Student: The target is an HMA domain-containing protein.

Target sequence: MEKAILQLETLSCPSCMQKIEGALKSVNGIDKDSIKVLFNSSKVKINFDSAVTSIEEIQKAIENVGYPVLKAKVKAA

Starting minibinder: SDPFDEFWEILQAFADAEGGEHAEEIRRALEGMRDEFRREFEEKLREAMERADDDDDERDIIDIAGNDILKKFLKMIERYIR

Tutor: The structures and the effects of every edit are computed predictions, not measurements.

Student: Binder E78, in helix 3, only grazes target Q18. Where does E to M at position 78 stand relative to the starting design?

Tutor: About level in predicted binding. The methionine makes no lasting contact, so this position probably contributes little. The starting design remains the running best.

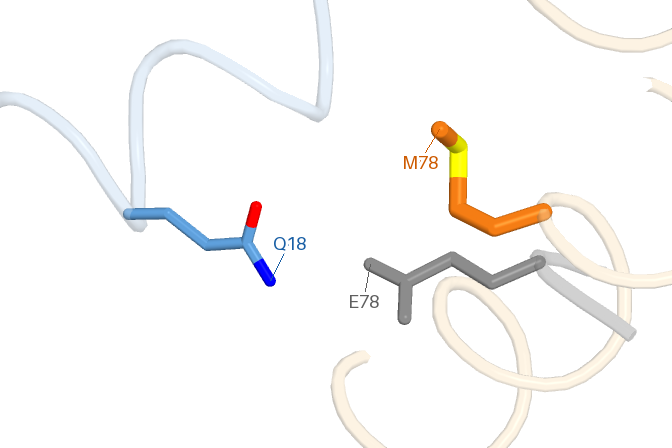
E to M at position 78 beside target Q18, with the old side chain gray, the new one orange and target residues blue. Only one of the repeated predictions is pictured each time, with dashes for its possible hydrogen bonds; a bond that most other predictions lack is treated as absent in the text.

Student: Next come E to K at position 6, F to W at 14, D to S at 55 and L to P at 70. On the target, the old residues respectively brush N40; rest on P14, M17 and F39; contact K3, I5, K45 and K75; and touch M17. Upgrade or downgrade?

Tutor: A predicted downgrade, with no reliable placement on the target. Serine gives up salt bridges and proline may distort helix 3, but their effects cannot be separated.

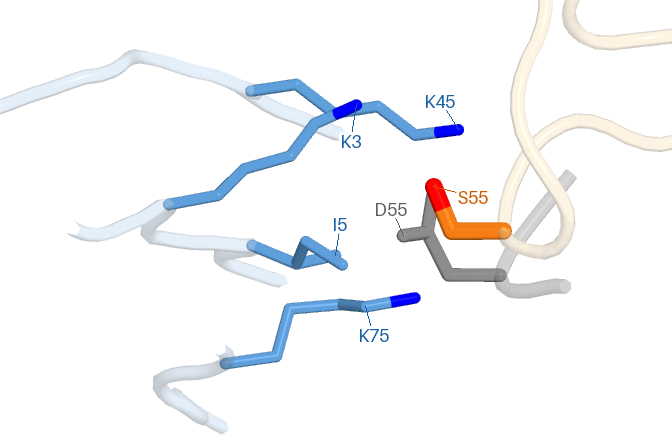
D to S at position 55, with target K3, I5, K45 and K75.

Student: Take A to F at position 17, D to Q at 57 and D to N at 60. The alanine touches target P14. Both aspartates pair with target K43, and binder D60 also reaches target L38, S41 and K45. Does the binder hold on any differently?

Tutor: Yes, it is predicted to lose much of its hold, and its position becomes uncertain. Amides can hydrogen-bond but lack the negative charge these lysines probably favor.

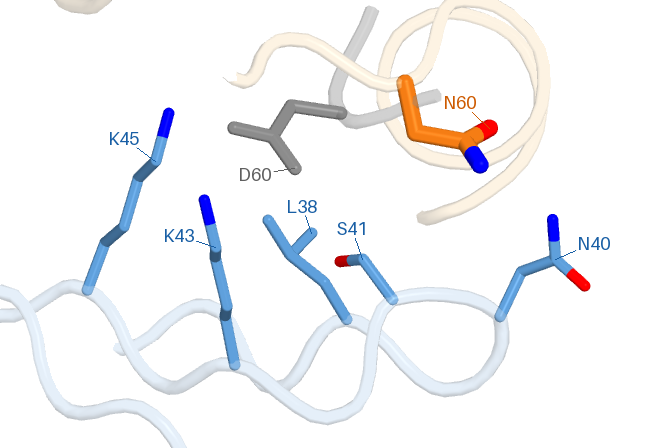
D to N at position 60, with target L38, S41, K43 and K45.

Student: Binder I64, in helix 3, lies against target K36 and L38. Is I to E at position 64 likely to make the binder stickier?

Tutor: No, it is predicted to be less sticky. The glutamate pairs with target K45, and binder D55 with target K73. However, the binder's loop loses salt bridges from D54 to target K75 and from D55 to target K3, plus a backbone hydrogen bond to target K45. A new charge pair can apparently disturb better ones nearby.

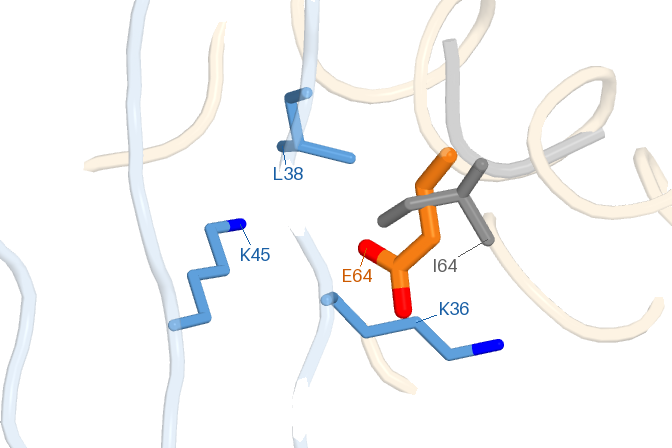
I to E at position 64, with target K36, L38 and K45.

Student: Now D to E at position 63, N to K at 67 and L to R at 70. The aspartate touches target L38 and hydrogen-bonds to N40 and S41, the asparagine skims target M17 and V37, and the leucine meets M17. Where does this variant stand?

Tutor: Behind the running best, by prediction. Binder E63 bonds to the target backbone at F39 and N40, K67 bonds to it at I35, and R70 still meets target M17. Binder R59 loses its hydrogen bonds to target N40. The longer acid may fit this target loop less well.

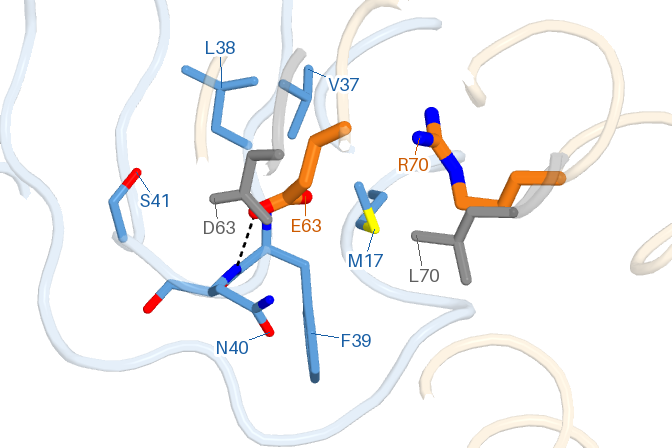
D to E at position 63 and L to R at 70, with target M17 and V37 through S41.

Student: What about E to A at position 9, A to G at 52 and L to F at 70? Only the leucine has a steady partner, target M17. Upgrade or downgrade?

Tutor: A computed downgrade. The phenylalanine reaches target M17 and F39, and binder D63 adds a hydrogen bond to target N40, but the binder's loop loses links to target K45 and K75. Glycine may loosen that loop.

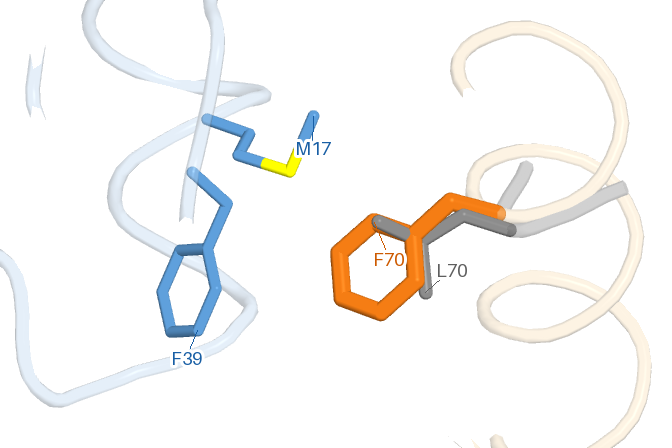
L to F at position 70, with target M17 and F39.

Student: Suppose we swap in D to P at position 53, I to Y at 64 and L to I at 70. Their present target partners are K3, then K36 and L38, then M17. Does the hold change?

Tutor: Yes, the predicted hold weakens. The tyrosine hydrogen-bonds to target K45, the isoleucine adds target F39, and helix 1 gains contacts. Yet proline cannot form the salt bridge to target K3, and binder D54 and D55 lose contacts too. The loop's losses seem to outweigh the gains.

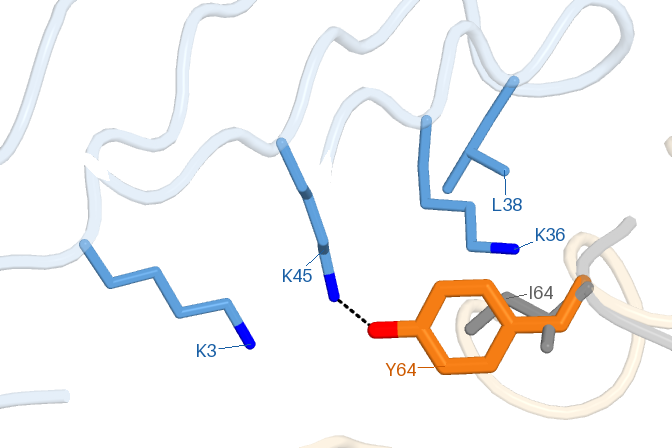
I to Y at position 64, with target K3, K36, L38 and K45.

Student: Would E to K at position 18, D to H at 56 and I to K at 64 make it stickier? The glutamate touches target P14, the aspartate pairs with target K45, and the isoleucine lies on target K36 and L38.

Tutor: No, it is expected to be far less sticky, with no dependable bound arrangement. Added positive charge probably clashes with the target's lysine-rich strands.

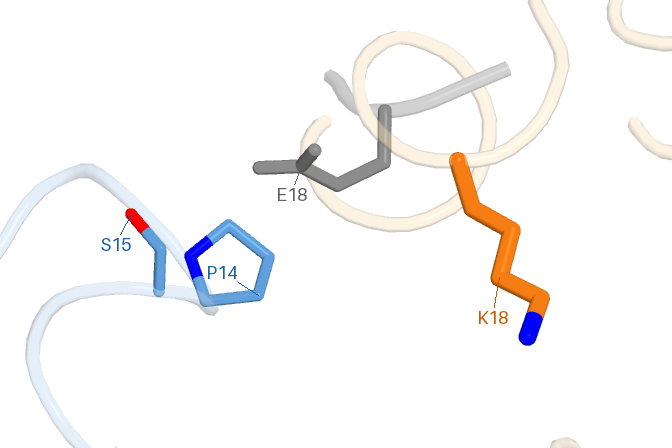
E to K at position 18, with target P14 and S15.

Student: Consider F to Y at position 14, A to F at 17 and D to Q at 60. The first two flank target P14, while the aspartate bridges target K43 and K45. Where does that stand against the running best?

Tutor: Far behind in predicted binding, and its contacts are too uncertain to read. Lost charge at 60 or crowding at 17 could be responsible.

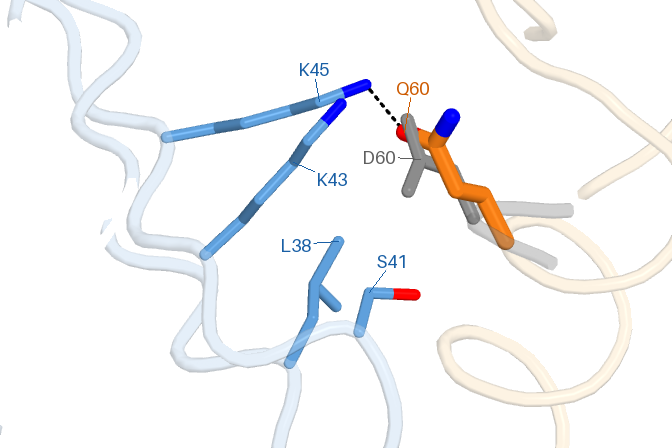
D to Q at position 60, with target L38, S41, K43 and K45.

Student: Next are D to G at position 55, D to R at 63 and N to R at 67. These face the target's lysines, its N40 and S41, and, loosely, its M17 and V37. Upgrade or downgrade?

Tutor: A large predicted downgrade, without a trustworthy complex. Removing two well-connected acids while adding two arginines probably suits this positive surface poorly.

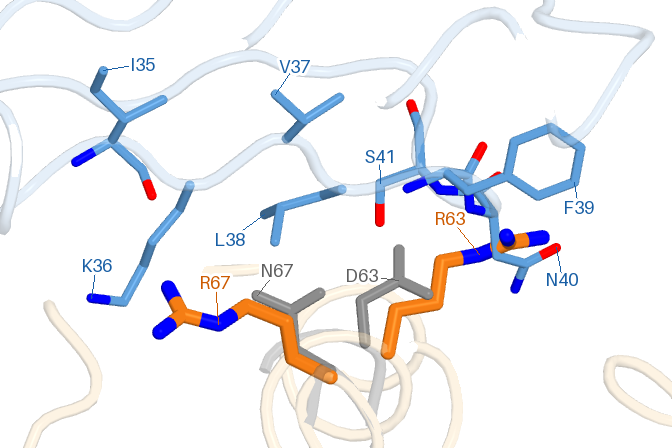
D to R at position 63 and N to R at 67, laid onto the earlier design's pose, with target I35 through S41.

Student: And F to Y at position 14, D to K at 57 and D to M at 60? The ring sits on target P14, M17 and F39, and both acids pair with target K43. Does the binder hold differently?

Tutor: Yes, its modelled hold falls sharply, and no clear placement emerges. Every variant replacing binder D60 fares this way, suggesting that acid matters, though it never changes alone.

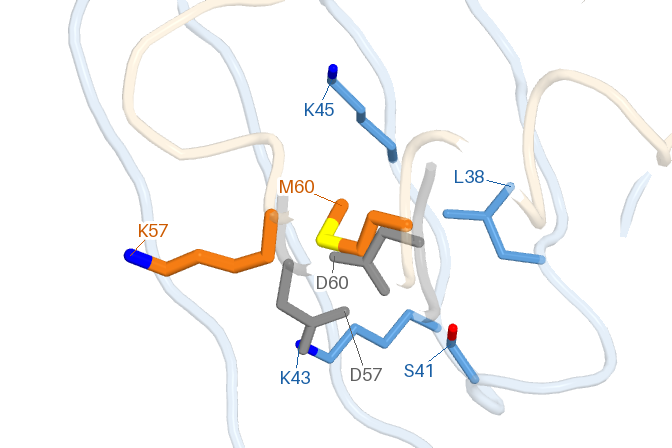
D to M at position 60 and D to K at 57, with target L38, S41, K43 and K45.

Student: Take E to Y at position 6, D to E at 55, I to E at 64 and L to R at 70. Their target neighbors are, in order, N40 faintly, I5 and the lysines, K36 and L38, and M17. Likely stickier?

Tutor: No, much less sticky in the prediction, with the binding geometry unresolved. Glutamate at 64 is already unfavorable alone, so we cannot tell whether position 55 tolerates a longer acid.

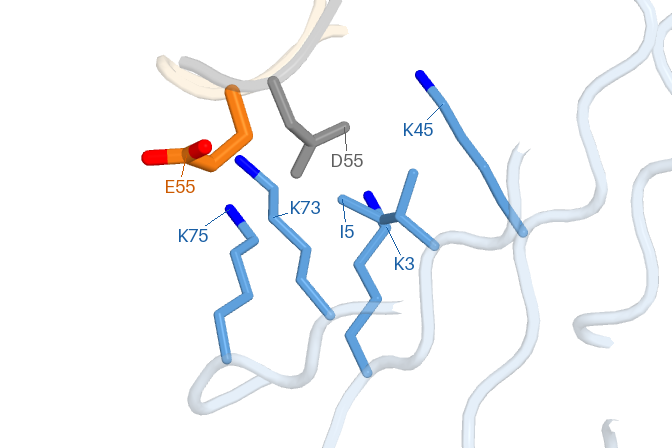
D to E at position 55, with target K3, I5, K45, K73 and K75.

Student: In the binder's loop, try D to F at position 53, D to E at 54 and D to E at 56. They pair with target K3, K75 and K45 respectively. Where does this variant stand?

Tutor: Far behind the running best, as computed, with no convincing docked position. Two edits preserve charge, so side-chain length may matter, or the phenylalanine may do the damage.

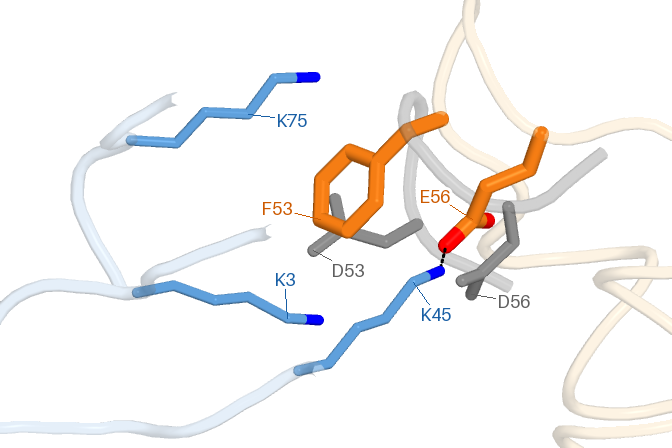
D to F at position 53 and D to E at 56, with target K3, K45 and K75.

Student: Now E to M at position 6, D to E at 53 and D to T at 57. The first brushes target N40, and the others pair with target K3 and K43. Upgrade or downgrade?

Tutor: A predicted upgrade, and all three edits enter the running best. Binder E53 reaches both target K3 and K75, perhaps through its extra length, and binder R59 gains contact with target S41. The methionine has no steady partner and the threonine hardly meets target K43, so the salt bridge from 57 looks dispensable.

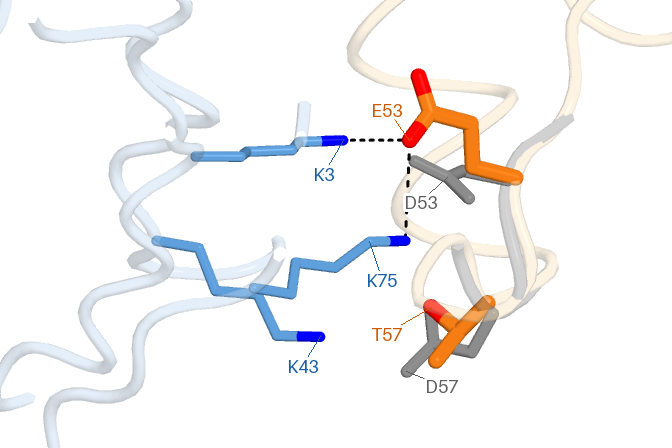
D to E at position 53 and D to T at 57, with target K3, K43 and K75.

Student: On that design, swap in F to M at position 14, A to E at 17, R to K at 59 and L to K at 74. On the target, the old residues respectively touch P14 and F39; P14; N40 and S41; and, faintly, P14 and Q18. Does the hold change?

Tutor: Yes, it is predicted to hold far better, and this becomes the running best. Binder E17 lies against target C13 and hydrogen-bonds to the side chain and backbone of target S15. Binder M14 keeps target P14, K59 keeps target N40 and S41, and K74 settles against target Q18. Helix 1 contacts shift, and binder E53 lets go of target K75. The new hydrogen bonds plausibly help, but no edit is isolated.

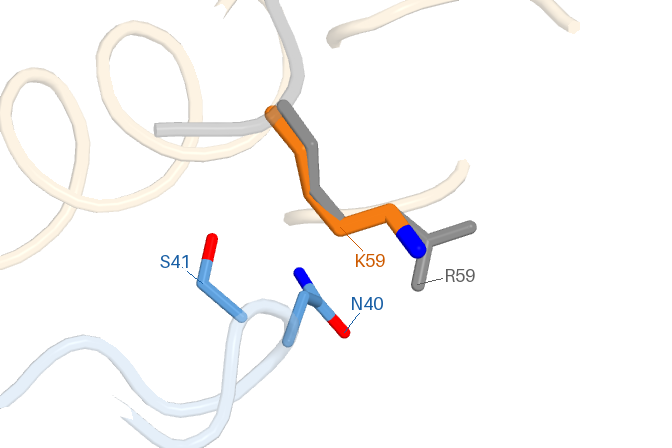
R to K at position 59, with target N40 and S41.

Student: Binder A13, in helix 1, now touches target P14. Is A to M at position 13 likely to make it stickier?

Tutor: Yes, it is predicted to be stickier, and the edit is carried forward. Methionine keeps target P14 and also reaches F39, probably filling hydrophobic space that alanine leaves open.

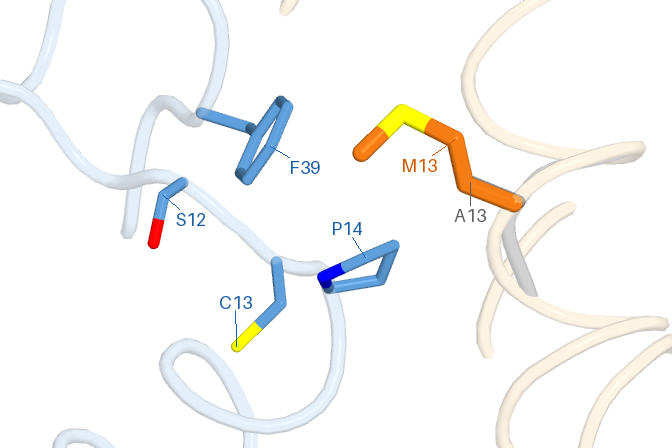
A to M at position 13, with target S12, C13, P14 and F39.

Student: Consider E to H at position 17, D to Y at 56 and K to Q at 71. The glutamate contacts target C13 through S15, and the others form salt bridges with target K45 and E21. Where does this stand?

Tutor: Far behind the running best in predicted binding, with no secure placement. Giving up two charge pairs and the glutamate's hydrogen bonds together is a likely cause.

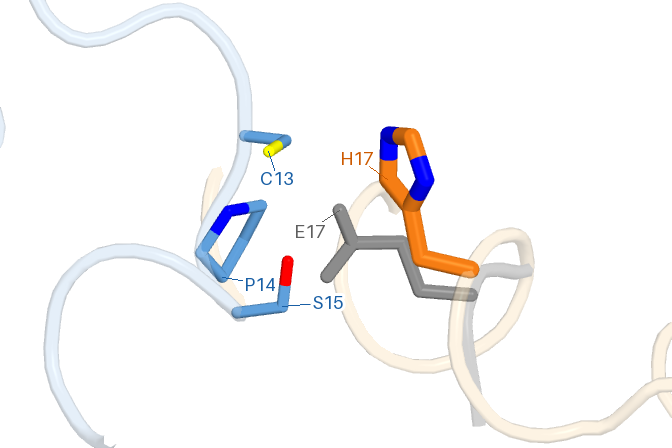
E to H at position 17, laid onto the earlier design's pose, with target C13, P14 and S15.

Student: What about M to R at position 6, E to S at 17, N to Y at 67 and K to Y at 71? Their target partners are N40, C13 through S15, the V37 backbone, and E21. Upgrade or downgrade?

Tutor: A large computed downgrade. Binder R6 hydrogen-bonds to target N40 and Y67 adds contact with target K36, but the serine merely grazes target P14 and binder Y71 finds no stable partner. Binder D54 also loses target K75. The missing links to target S15 and E21 probably outweigh the additions.

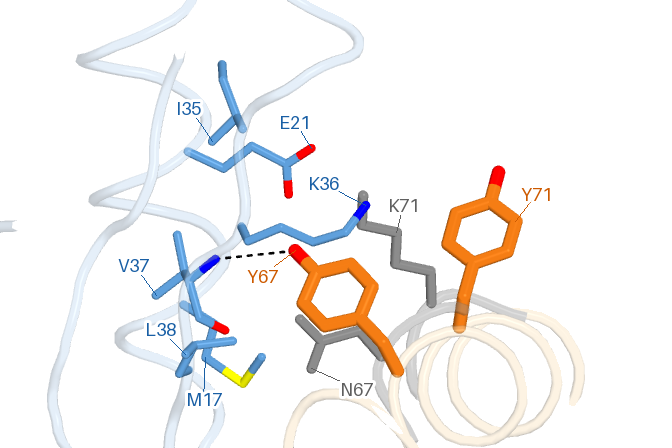
N to Y at position 67 and K to Y at 71, with target M17, E21, K36 and V37.

Student: Which design is best overall?

Tutor: The one completed by A to M at position 13, predicted to bind far better than the start, with a confidently modelled interface.

Final sequence: SDPFDMFWEILQMMADEEGGEHAEEIRRALEGMRDEFRREFEEKLREAMERAEDDDTEKDIIDIAGNDILKKFKKMIERYIR

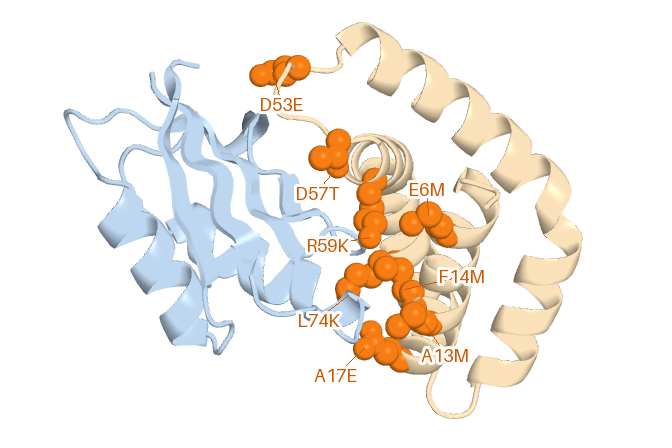
The whole final complex, with the target pale blue, the binder pale orange and side chains that differ from the start as orange spheres.

Student: What does this target want from a binder?

Tutor: The predictions favor acids at binder positions 53 to 56 and 60, facing target K3, K43, K45 and K75, and a short aspartate at 63 to bond with the target's F39 to S41 loop. In helix 1, they favor hydrophobic I10, M13 and M14 around target P14 and F39, with E17 bonding to target S15. In helix 3, they favor keeping I64 and L70 against target K36 and M17, with K71 and K74 facing target E21 and Q18.

They disfavor positive charge opposite the target's lysines, glutamate at 64, and new contacts that come at the acidic loop's expense. Most of this is inferred from grouped edits; only the gain from methionine at 13 and the loss from glutamate at 64 are isolated.